# Tuning a nanobody against a bacterial carrier domain

The target came from a carrier domain-containing protein of Alkalilimnicola ehrlichii: MYVAPRNPTEERIAALWQELLNVEKVGVYDNFFQVGGNSLIASRLLYRIHDVFEVELPLSQLFEATTVAAIAEMVEEQILREVDALSEHEAEALVD

The starting binder was a nanobody: EVQLVESGGGLVQAGGSLRLSCVASGIISYIYSPAWYRQPPGNERDWVATIIFYIPREADSVKGRFTVSRDNAKNTLYLQMNSLEPEDTATYYCWDRRNHIWGQGTLVTVSS

The predicted pose of the binder on its target:
């Protein structure tokens, strides 16, 4: 059943899927590999996620989280870790 | 070339409010993992607030009084400062993590 993106993170990830898979609609519980995804497209998706959200995720986690919803949760968790790290460091650490 | 330009600083009385803006100029780009810092007179730059994607975080010393936000359509980062105190007096800088670029700063003076 189609479930539309529910937050900005899901919206952006769904848009990346639409672009990379050349499909008009992506539900947040659609399985990446069942809608045309493969390992090459997954690698491209990972690169785009790192660029758009400015976080790093291991490729192995992407293979375990095969839906927009699961990926969005992982991305938001990583963003929160990055934000917490910045709040704990002084300005000189950020220029490195 | 990308430049960051802060604006909105000025002289305000304690308890007042100011809204700072940081606009990226020159090349059309996003302000990547932006943050606000401030440098009180004679002191080091201190982190004030960060927003990554749409997830904001503010320093405990300003939490509840300052709110960071962004408008990607205008390539602009904002800092809404409420309930200002004399201790908030500082030059406020925005920072772009991707390019490691600071703005020139905007001075905020809070009088008692």

Numbering runs sequentially along each chain, without an antibody scheme. The mostly helical target site combined hydrophobic residues, including I79, V83, L86 and L94, with the acidic D51, E54, E82 and D84. All three binder CDR loops and part of its framework touched the target.

All structures and changes in binding were computed rather than measured. Each mutant was built from the baseline, the best binder so far, and replaced it only if predicted to be better.

## Mutant 1

Compared with the baseline, the binder carrying I to M at position 52 and I to V at position 55 showed about the same predicted affinity. Methionine kept isoleucine's contacts and added target E54, while the shorter valine held target I79 but lost E76. Binder R97 also lost its salt bridge to target E82. Gains and losses may have cancelled, and neither substitution was kept.

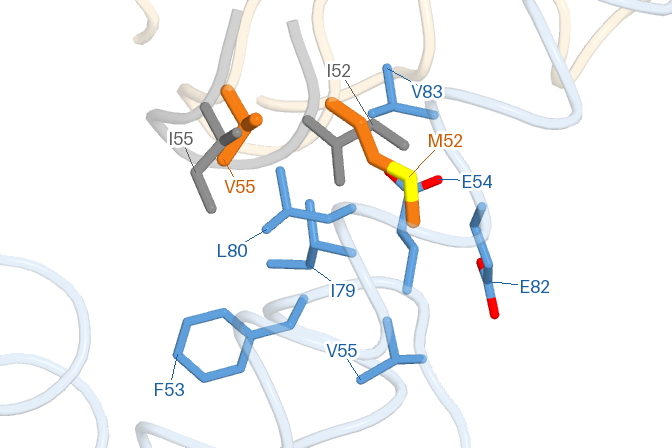
I to M at 52 and I to V at 55 near target E54, I79 and V83, with old side chains gray, new ones orange and target residues blue. In every panel, a dashed line is a polar contact in that particular model; the description keeps to bonds found in a majority of the models.

## Mutant 2

Carrying S to R at position 33 and I to R at position 52, the modelled complex appeared less stable than the baseline. Serine had hydrogen-bonded to target E54, and isoleucine had lain against target I79, E82 and V83. No reliable pose emerged; despite the nearby acids, arginine may have been too bulky at either position.

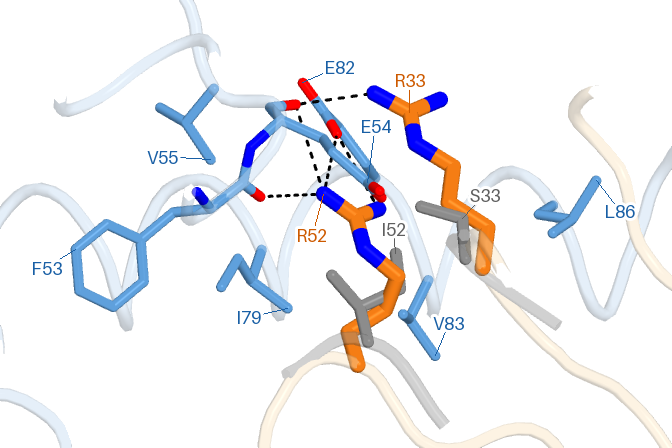
S to R at 33 and I to R at 52, near target E54, I79 and E82.

## Mutant 3

The mutant with F to V at position 53 was predicted to bind more weakly than the baseline. Its placement was uncertain, but valine was probably too small to replace a ring that had spanned target P8, T9, R12 and F53.

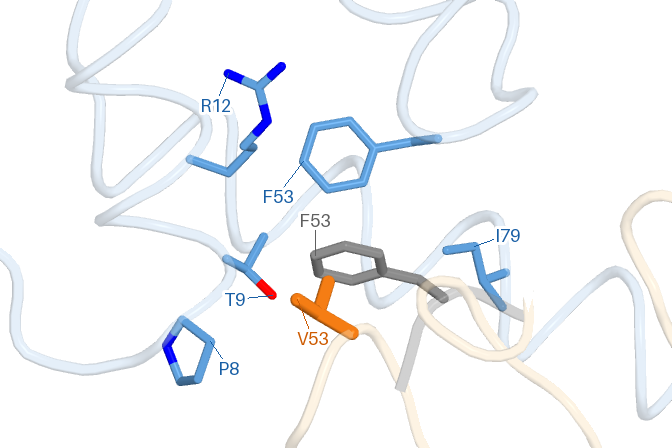
F to V at 53, near target P8, T9, R12 and F53.

## Mutant 4

Relative to the baseline, Y to N at position 32 with S to A at position 33 lowered predicted affinity. Both original CDR1 residues had touched target E54. Losing serine's hydroxyl may have mattered, but without a dependable structure or separate tests, the cause stayed open.

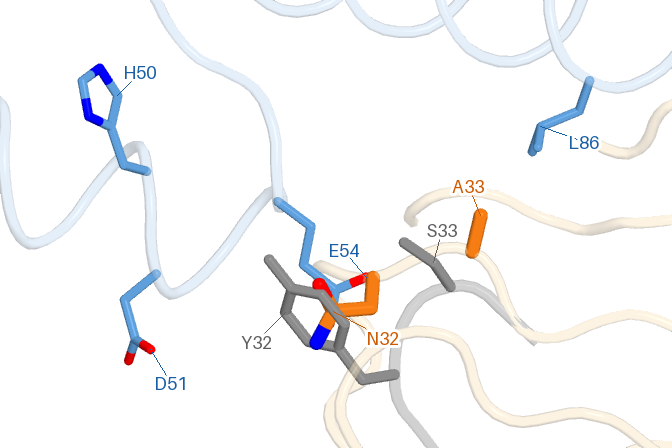
Y to N at 32 and S to A at 33, overlaid on the earlier pose near target D51 and E54.

## Mutant 5

With S to P at position 33 and Y to P at position 54, the computed complex looked less stable than the baseline. Its geometry was unresolved. Proline lacks an amide hydrogen and restricts the backbone, so it may have disturbed binder S33's bonding to target E54 or the loop facing target P8.

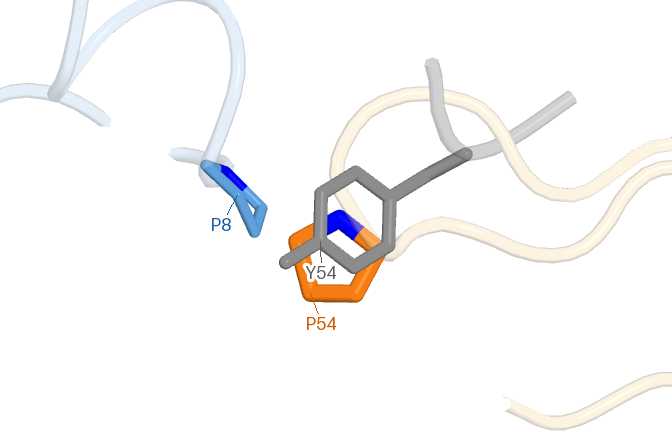
Y to P at 54, beside target P8.

## Mutant 6

Changing Y to F at position 54 gave a weaker predicted binder than the baseline. Tyrosine had rested on target P8, and only its hydroxyl was removed. That contact did not explain the loss, and the mutant could not be placed reliably.

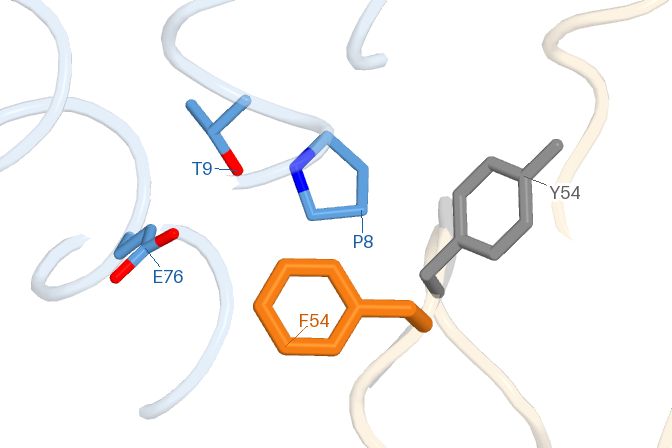
Y to F at 54, overlaid on the earlier pose near target P8, T9 and E76.

## Mutant 7

Against the baseline, the binder carrying R to F at position 98 lost predicted affinity. Its new contacts were uncertain, but a neutral ring could not replace arginine's salt bridge to target D51, suggesting that charge mattered here.

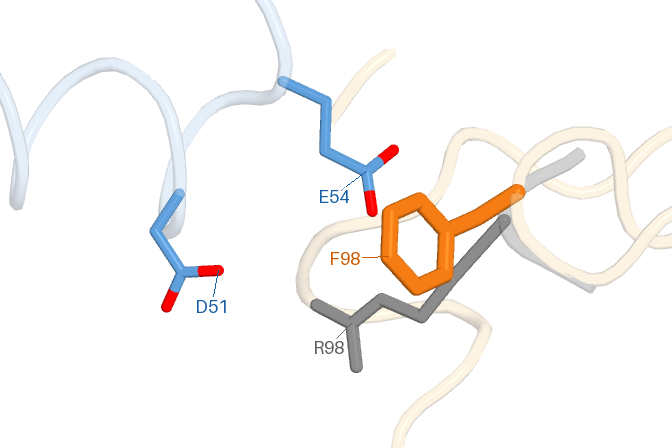
R to F at 98, overlaid on the earlier pose near target D51 and E54.

## Mutant 8

Carrying S to A at position 33 and W to F at position 95, the complex was predicted to be less stable than the baseline. No clear binding mode emerged. Alanine lacked a hydroxyl for target E54, and the smaller ring may have covered target L94 less well.

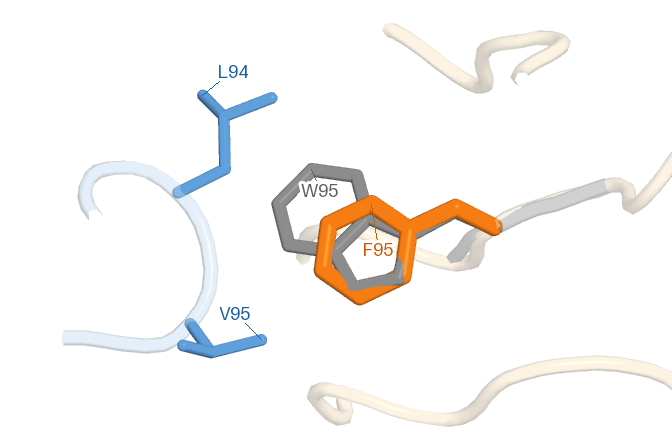
W to F at 95, overlaid on the earlier pose near target L94 and V95.

## Mutant 9

The mutant with R to M at position 57 and R to N at position 98 was computed to bind more weakly than the baseline. The arginines had formed salt bridges with target D84 and D51, respectively. Removing positive charge from beside these acids was a plausible cause, though the pose remained unsettled.

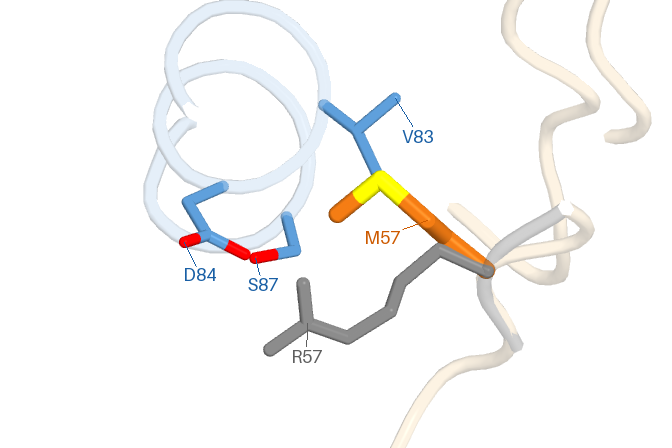
R to M at 57, overlaid on the earlier pose near target V83, D84 and S87.

## Mutant 10

Compared with the baseline, Y to N at position 32 with Y to I at position 54 reduced predicted affinity. The rings had contacted target E54 and P8, respectively. With no trustworthy structure, the loss could not be assigned to either.

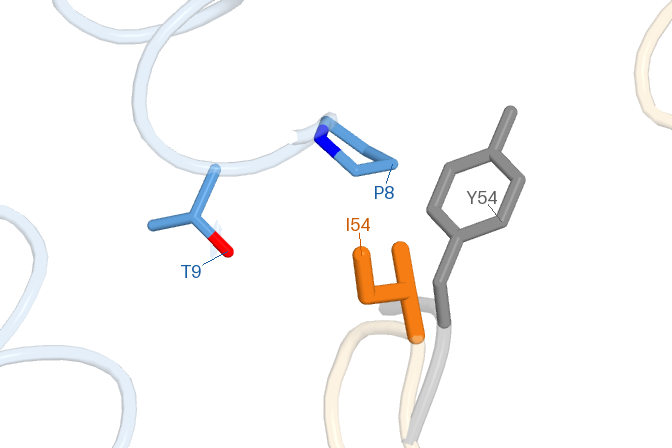
Y to I at 54, overlaid on the earlier pose near target P8 and T9.

## Mutant 11

With F to W at position 53, Y to F at position 54 and I to F at position 55, the modelled complex appeared more stable than the baseline. All three CDR2 substitutions were carried forward.

Tryptophan, with its larger ring system and NH donor, hydrogen-bonded to target T9, kept R12 and F53, and traded P8 for V52 and I79. Binder F54 stayed on target P8, while F55 added target L80 to E76 and I79. The pose shifted, bringing binder Y37 and W47 against target E90. Broader hydrophobic coverage probably helped, although no single substitution could be credited, and F54 alone had been unfavorable.

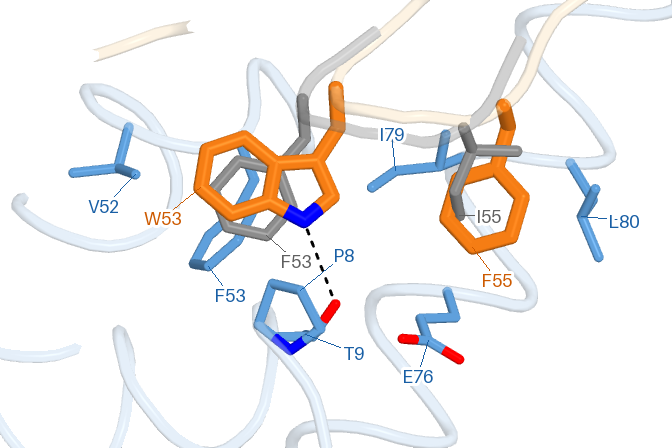
F to W at 53 and I to F at 55, near target T9, V52, I79 and L80.

## Mutant 12

Combining S to A at position 33, R to N at position 57 and R to H at position 97 gave a far weaker predicted binder than the new baseline. Alanine only grazed target L86, and asparagine lost the salt bridge to target D84 and most packing against V83 and S87. Histidine kept contact with target L86. The binder also moved and lost its contacts with target E90, so several losses probably added up.

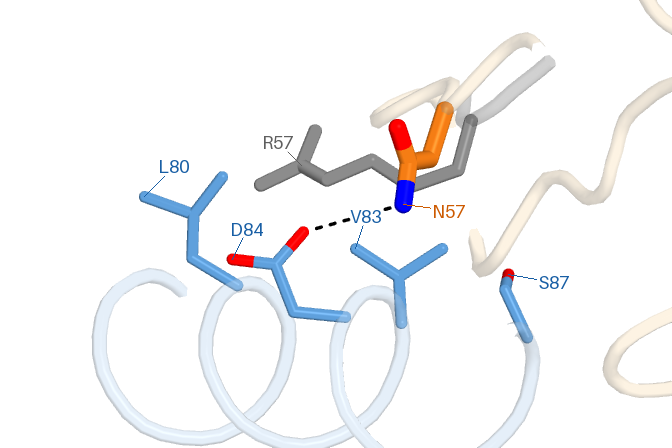
R to N at 57, near target V83, D84 and S87.

## Mutant 13

Relative to the baseline, Y to D at position 30, W to F at position 53 and R to D at position 57 together lowered predicted affinity. Binder position 30 had little contact to lose. Phenylalanine gave up the hydrogen bond to target T9 and packing against R12, V52 and I79. Aspartate hydrogen-bonded to target S87 but put negative charge beside D84, probably turning attraction into repulsion.

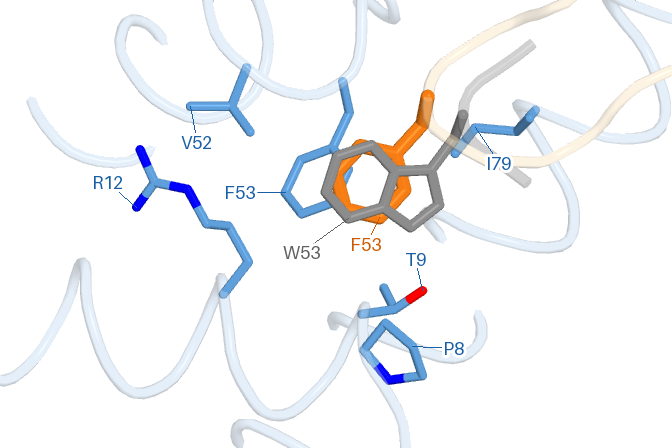
W to F at 53, near target T9, R12, V52 and I79.

## Mutant 14

Carrying Y to N at position 32, the computed complex appeared more stable than the baseline, and the substitution was kept. The small amide residue still touched target E54 and added a hydrogen bond to the target's V52 backbone, while binder R98 gained one to the target's D51 backbone. These bonds plausibly explained the gain. In mutants 4 and 10, accompanying substitutions or the older CDR2 may have hidden this benefit.

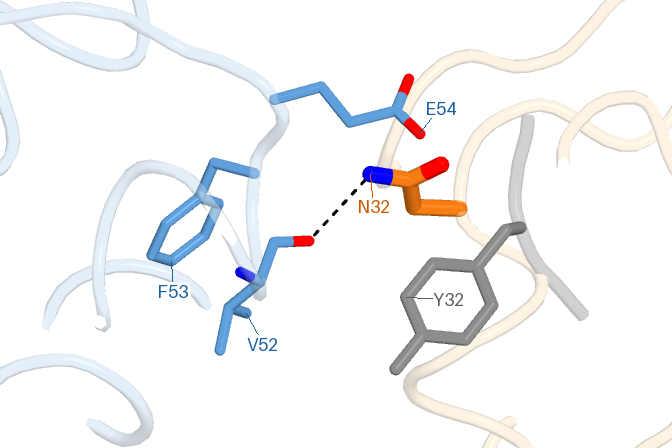
Y to N at 32 near target V52 and E54, with the old binder overlaid on the new pose.

## Mutant 15

The mutant with W to F at position 53 and R to K at position 57 was predicted to bind far more weakly than the baseline. Lysine kept contact with target V83 and bonded to the D84 backbone. Phenylalanine again lost the hydrogen bond to target T9 and contact with R12, V52 and I79, making it the likelier cause.

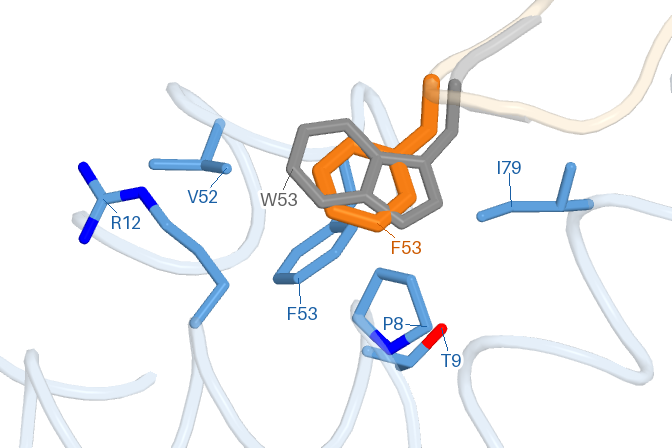
W to F at 53, near target P8, T9, R12 and I79.

## Mutant 16

Compared with the baseline, the binder carrying P to W at position 56 and R to K at position 57 gained predicted affinity, and both substitutions were kept. Tryptophan, like proline, only brushed target V83. Lysine retained target V83, added L86 and hydrogen-bonded to the D84 and L86 backbone, whose carbonyls suit its charged tip. Binder W47 gained a backbone hydrogen bond with target E92, while binder N32 lost contact with target E54. Lysine's contacts offered one explanation, but removing proline may also have relaxed the loop.

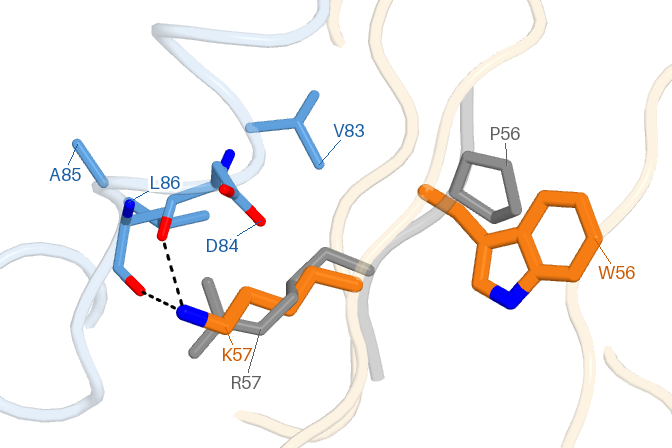
P to W at 56 and R to K at 57, near target V83, D84 and L86.

## Mutant 17

With S to A at position 33 and H to N at position 100, the modelled complex appeared less stable than the baseline. Neither residue at 100 touched the target steadily. Alanine lost the hydrogen bond to target E54, and binder Y37 lost its hold on target A91. These losses apparently outweighed renewed packing by binder N32 and the separation of binder D46 from the like-charged target E92.

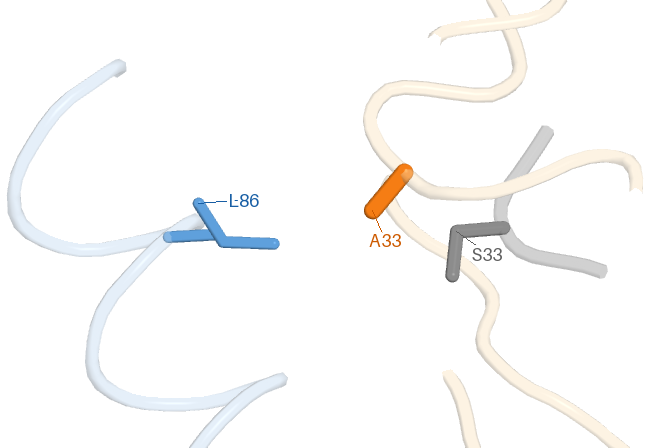
S to A at 33 near target L86, with the old binder overlaid on the new pose.

## What the predictions favored

Mutant 16 was the best design, predicted to bind far better than the start: EVQLVESGGGLVQAGGSLRLSCVASGIISYINSPAWYRQPPGNERDWVATIIWFFWKEADSVKGRFTVSRDNAKNTLYLQMNSLEPEDTATYYCWDRRNHIWGQGTLVTVSS

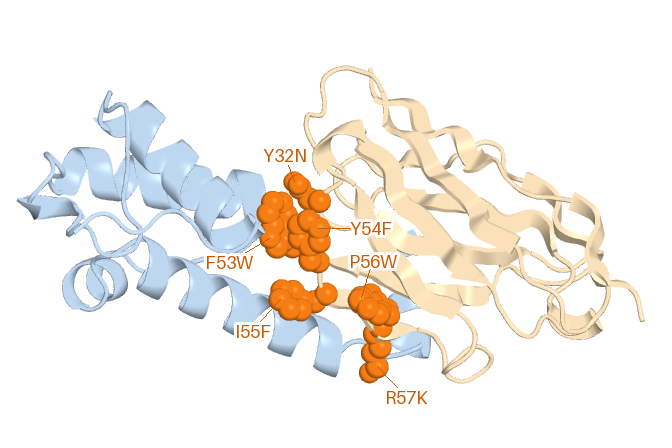
The final complex, with the target pale blue, the binder pale orange and side chains that differ from the start as orange spheres.

The predictions favored large hydrophobic side chains in CDR2: tryptophan at 53 against target T9, R12 and F53, with I52 and F55 covering the target helix around I79. Binder Y37, W47 and W95 supplied further aromatic packing between target L86 and V95.

Around this core, they favored small hydrogen-bonding residues, binder N32 and S33, facing target V52 and E54. Positive side chains completed the interface, with binder K57 at the target's D84 and L86 backbone, and binder R97 and R98 among target D51, E54 and E82.

They disfavored shrinking binder position 53 or removing the charge at 98. Replacing binder S33 or removing the positive charge at 57 also accompanied predicted losses every time, though always alongside other substitutions.